Mutating a minibinder against a Paenibacillus HPr protein

The binder covered a largely helical surface of an HPr family phosphocarrier protein from an unclassified Paenibacillus, where hydrophobic side chains lay beside positively charged ones. All structures and binding effects described here were predicted by computation, and none was measured in the laboratory.

Target sequence: MITIQLKVKSRLHARLCVIISKRAETYLSRMHLSYDGKIAELRSTISLMLLGVQEGSKVQLDVQGADEVLAVAEMQQLLEGLTDEGFGG

Starting binder, 93 residues: SNDVSLEEFRKIITFLKLVVEAIQEVLPDSKGVKSLRDLLNRLAAGGLVGKFNRLARSIIETTISLLDEAGRKSGEAEIFAVLRKDVIKMIKV

Co-folded model of the target and the binder:
Amino acid sequence: MITIQLKVKSRLHARLCVIISKRAETYLSRMHLSYDGKIAELRSTISLMLLGVQEGSKVQLDVQGADEVLAVAEMQQLLEGLTDEGFGG
Amino acid sequence: SNDVSLEEFRKIITFLKLVVEAIQEVLPDSKGVKSLRDLLNRLAAGGLVGKFNRLARSIIETTISLLDEAGRKSGEAEIFAVLRKDVIKMIKV
């Protein structure tokens, strides 16, 4: 298991939570995000949305599995790089 | 008793308001989006669990219809398809 702390730049609204959960599905590892005493599986869009992660918040990422080294690196890059851009139109 | 708790109601309303926010980014001028958002805000502010239960089918059907419209109009139909599935899952508790 690999555990890291990271900072999320944008509020995790619906679009970003879908992006996170869809990316999480591509890895074998189980992944959880912890914020404000709550925990969410990264594969669950609903759980991520209900975390209520606010702009600039520090979160804990837990990753466990066969590909955990790759998964933690890729998910950290995604989570720290996400921006609050609107949908294309 | 099959009533949702106040906490479950709050989670459902919070989730639906976030879904409507995503729809509104694609459909900013939709009267249907505005009406649904206003209804959800009123339900949340008053803690109106009973009224939500009576309107739940209508709320689900309206949200799904708007998600389908937003998915067709946006370049991100896959994202709206995920949200559509989650609305059905969340409210069928």

From binder helix 1, K11 and T14 met target L50, F15 met I46 and M49, L18 met M49, and E21 formed a salt bridge with R11. Binder loop residue E76 paired with target R15 and touched F87. From binder helix 4, I79, V82 and L83 together covered target A14, R15, V18 and K22, while D86 and M90 rested against I46. Each trial mutated the best binder so far, called the baseline, and was compared with it.

1. D86R caused a large predicted loss. In helix 4, the new arginine lay against target I46, as the aspartate had, so the contacts alone did not explain the result. A long, positively charged side chain may have been hard to accommodate beside this hydrophobic residue. The baseline kept D86.

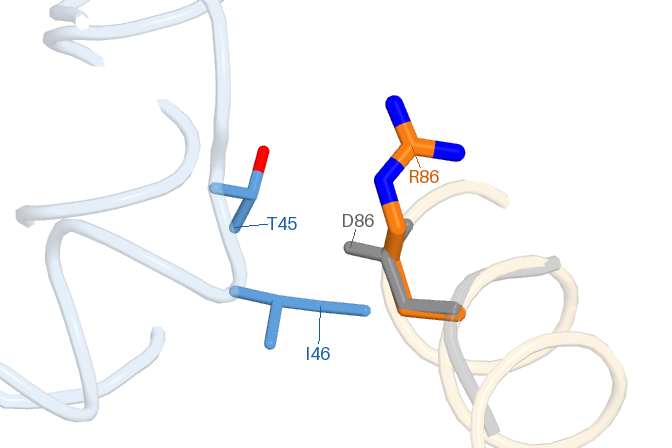
D86R near target T45 and I46, with the old side chain in gray, the new one in orange and target residues in blue. In every panel, a dashed line is a polar contact in that particular model; only those that persist from model to model count as bonds in the text.

2. K73Y with E78Q left computed binding about the same. Neither position, in helices 3 and 4 respectively, engaged the target consistently before or after, which may explain the tolerance. Binder E76 gained packing against target R15 without an evident benefit, and the pair was not kept.

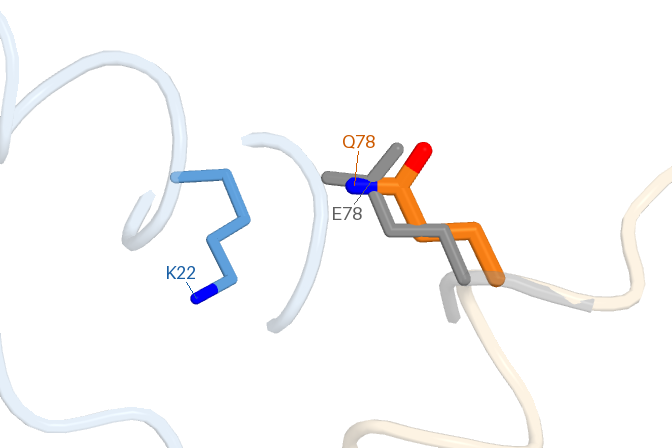
E78Q, shown with target K22.

3. G75T with E76F ranked lower. In this binder loop, T75 made a new contact with target G89, and F76 preserved the contact with target F87, but the salt bridge to R15 was gone. Losing that charge pair was a plausible cause, although replacing a flexible glycine could also have strained the loop. Both mutations were discarded.

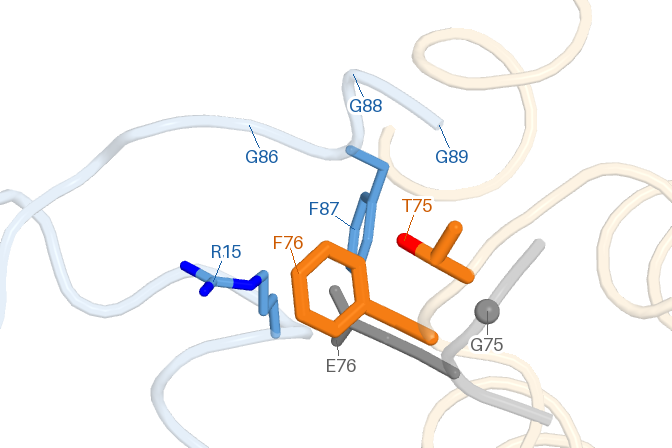
G75T and E76F beside target R15 and the stretch from G86 to G89.

4. K17R with A56K was expected to enhance affinity, and the variant became the baseline. Position 17 in helix 1 and position 56 in helix 3 had no lasting contact with the target in either form. The contacts thus offered no explanation, and the contributions of the two mutations could not be separated.

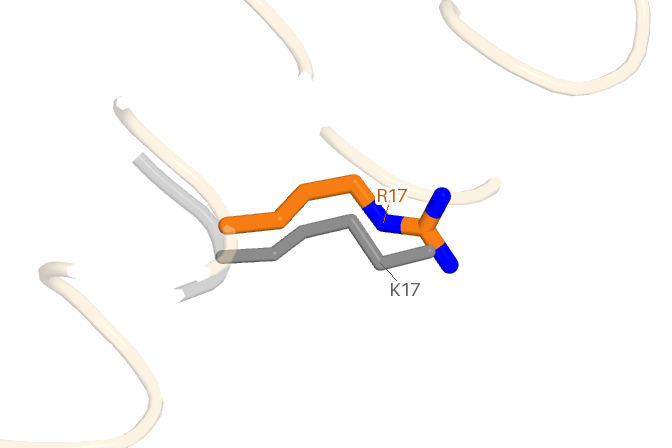
K17R, with no target residue close enough to be drawn.

5. With L83V and D86G, computed binding went down. Both shortened helix 4 side chains: V83 only grazed target A14 and V18, where leucine had fitted against them, and G86 hardly reached target I46. New contacts from binder E25, V26 and E76 to target F87 did not compensate. Looser packing probably contributed, as might glycine's tendency to destabilize helices. The baseline stood.

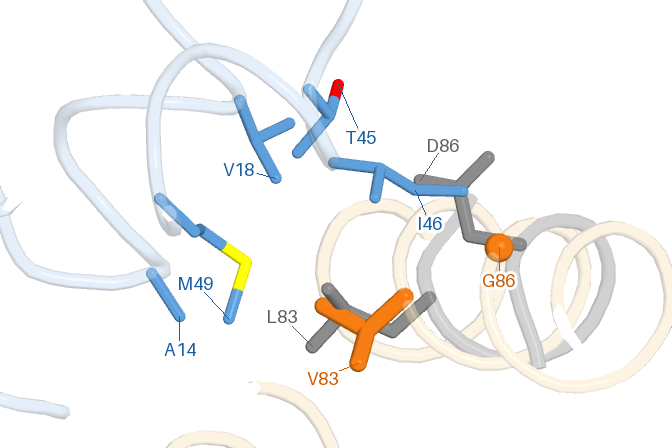
L83V and D86G with target A14, V18, T45, I46 and M49.

6. G32K made no appreciable difference to predicted affinity. This helix 2 position formed no persistent contact with the target as glycine or as lysine, so the added charge apparently found no partner there. The mutation was not carried forward.

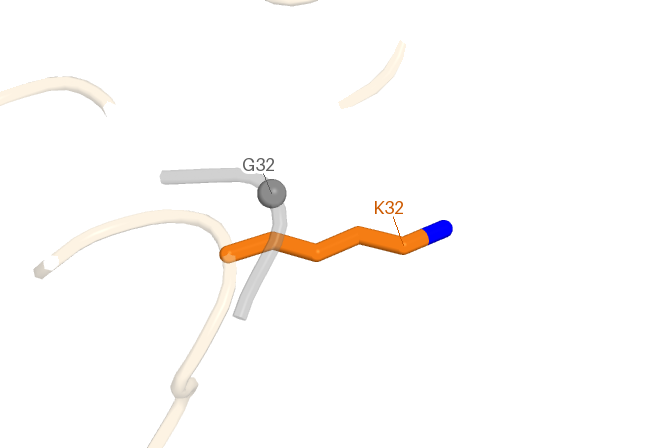
G32K, with no target residue within drawing range.

7. T62K with D86S gave a predicted gain, and both entered the baseline. Position 62 in helix 3 stayed out of the interface. S86 maintained the contact with target I46, and binder K89 now also leaned on that residue. Serine may have suited this spot by shedding a charge next to a hydrophobic group while still reaching it, as glycine scarcely had. However, neither mutation was tested alone.

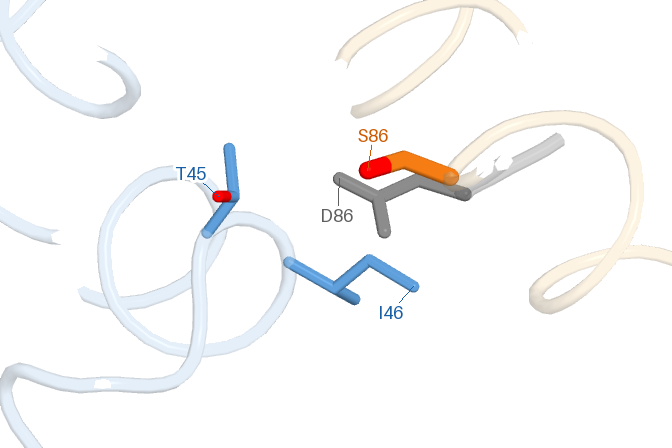
D86S next to target T45 and I46.

8. L18H with M90A was less likely to bind, by the model. H18 in helix 1 still met target M49, though with a more polar side chain than leucine. In helix 4, A90 fell almost out of reach of target I46, and binder K89 also lost its contact there, while binder E76 gained packing against target R15. Poorer hydrophobic contact at either mutated position could have accounted for the loss, and the pair was dropped.

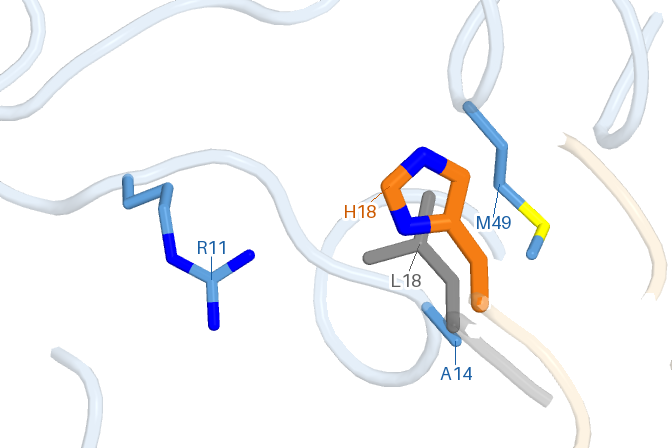
L18H among target R11, A14 and M49.

9. L18I with F80Q ranked far lower. I18 remained against target M49, and binder L83 now reached it too, but binder K11 lost its contact with target L50. Position 80 in helix 4 had no regular target contact as either residue. Isoleucine branches closer to the backbone than leucine and may have shifted helix 1; alternatively, removing the phenylalanine may have weakened the binder's own core. Neither mutation was retained.

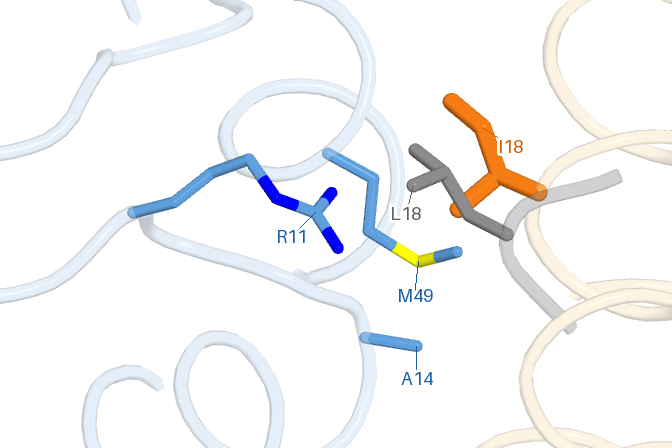
L18I, shown with target R11, A14 and M49.

10. V26Q was essentially neutral in the prediction. Neither valine nor glutamine at this helix 1 position held a consistent target contact in this comparison, which was in keeping with its tolerance of a polar side chain. The baseline kept V26.

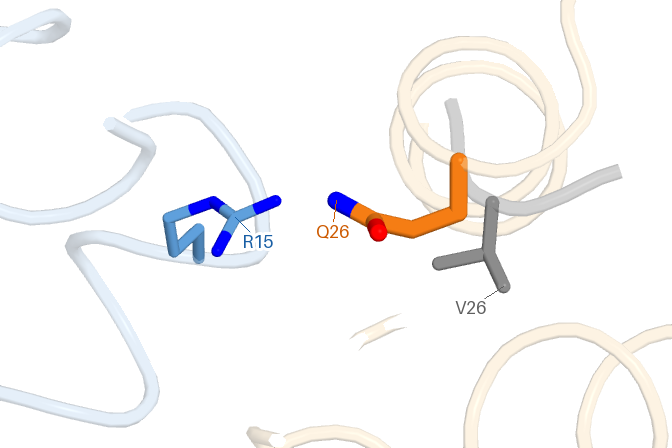
V26Q in the vicinity of target R15.

11. L18A with V19Y was expected to reduce affinity sharply. In the baseline, L18 had rested on target M49, and its helix 1 neighbor V19 had just brushed it. The variant could not be placed reliably on the target, so its contacts were unknown. Alanine may have left a gap, or the bulky tyrosine may have crowded the helices. The pair was set aside.

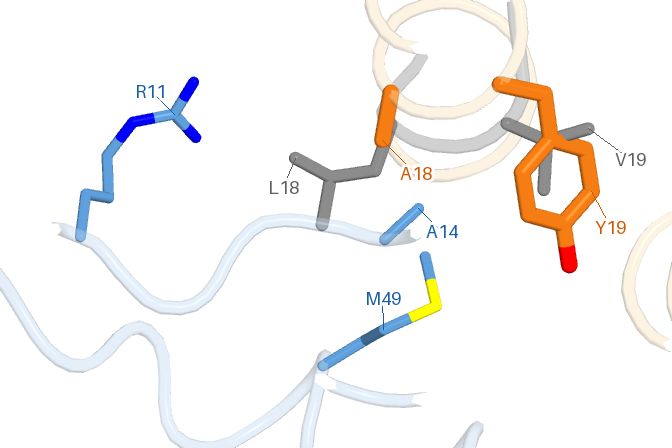
L18A and V19Y with target R11, A14 and M49.

12. E25M ranked about level with the baseline and was not adopted. In helix 1, E25 had formed a salt bridge with target R15, whereas methionine found no stable partner on the target. Binder E76 gained packing against R15, which may have offset the change. This particular salt bridge appeared dispensable.

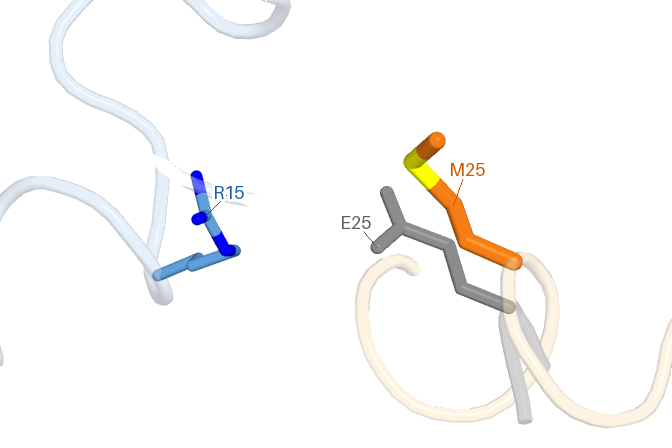
E25M near target R15.

13. I60K made the design more likely to bind, by the model, and it became the baseline. Neither isoleucine nor lysine at this helix 3 position engaged the target, but binder V82 gained a contact with target T45. The effect was presumably indirect, perhaps a small adjustment in how the helices sat together.

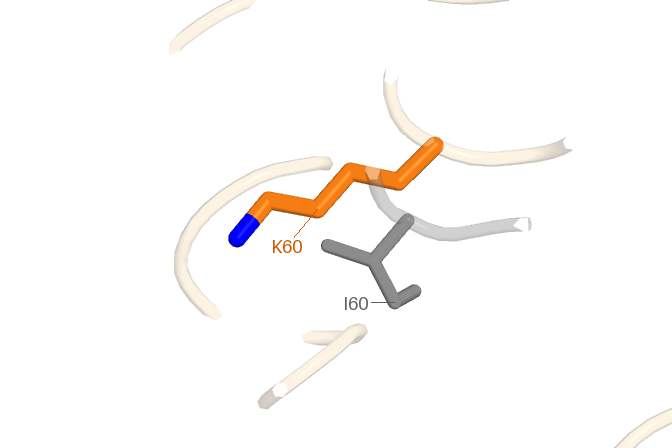
I60K, with no target residue near enough to appear.

14. V82T with S86F sent computed binding far down. In helix 4, V82 had touched target V18, K22 and T45, but the more polar threonine kept only V18. F86 reached both target T45 and I46, yet binder E25, V26 and F80 lost the contacts they by then made with target F87. The large ring may have displaced the binder, in line with the poor result for arginine here, although V82T could have been responsible too. Both were discarded.

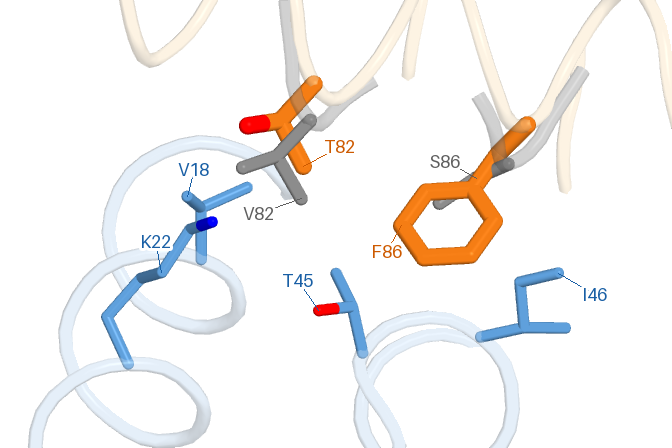
V82T and S86F with target V18, K22, T45 and I46.

15. L83K produced a large predicted loss on its own. The helix 4 leucine had nestled against target A14 and V18, and with lysine no dependable arrangement of the complex emerged. Burying a charge against these nonpolar residues was probably too costly. Together with trial 5, this suggested a need for both hydrophobic character and reach. L83 stayed.

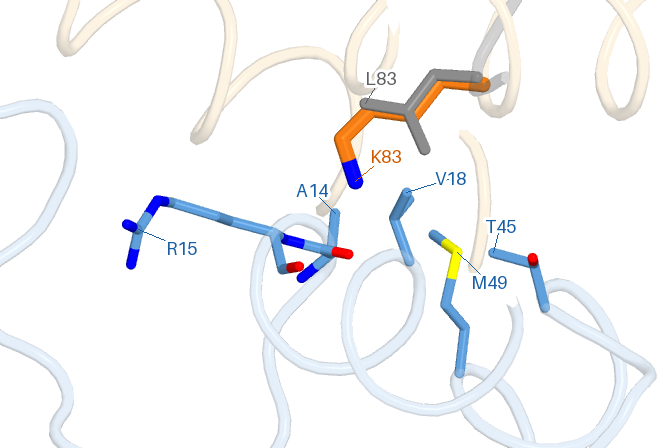
L83K laid onto the earlier design's pose, with target A14, R15, V18, T45 and M49.

16. K89F left predicted affinity practically unchanged. Phenylalanine lay against target I46 from helix 4, as lysine had. The hydrocarbon portion of lysine may already have supplied what this contact required, and the mutation was not kept.

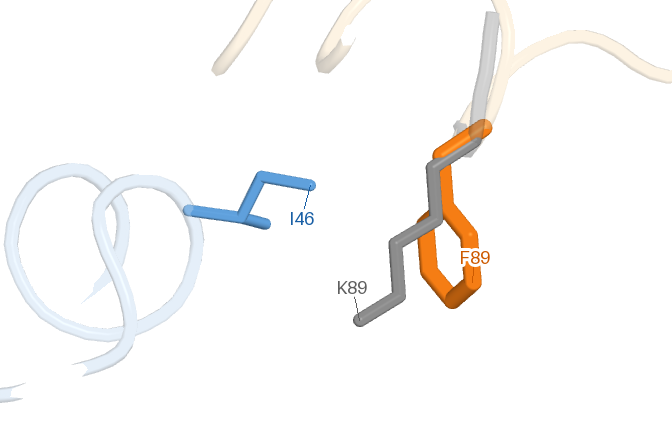
K89F beside target I46.

The best design overall came from trial 13 and carried K17R, A56K, I60K, T62K and D86S. It ranked far higher than the starting binder, and its interface was predicted with confidence.

Final binder: SNDVSLEEFRKIITFLRLVVEAIQEVLPDSKGVKSLRDLLNRLAAGGLVGKFNRLKRSIKEKTISLLDEAGRKSGEAEIFAVLRKSVIKMIKV

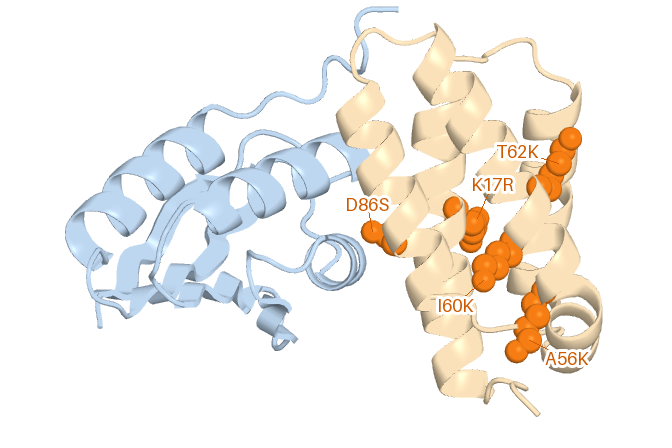
The final complex, with the target in pale blue, the binder in pale orange and side chains that differ from the start as orange spheres.

The predictions favored a close hydrophobic fit from two binder helices. In helix 1, F15 and L18 covered target M49, with F15 also on I46 and with K11 and T14 on L50. In helix 4, I79, V82 and L83 surrounded target V18, and M90 lay on I46. The clearest case was for leucine at binder position 83. Keeping L18, V82 and M90 was also favored, although each was replaced only alongside another mutation. Around the hydrophobic patch, acidic binder residues E21 and E76 paired with target R11 and R15, while binder A22, E25, V26, E76, I79 and F80 gathered around target F87.

Beside target I46, the predictions favored a small, uncharged serine at binder position 86, introduced together with T62K, and accepted lysine or phenylalanine at 89. Basic residues at the noncontacting binder positions 17, 56, 60 and 62 accompanied the predicted gains, but only I60K was isolated, and lysine at 32 brought nothing. The changes to avoid, by the model, were a charged lysine at 83, a bulky side chain at 86, smaller or more polar replacements of the central hydrophobic residues, and loop mutations that sacrificed the salt bridge from binder E76 to target R15.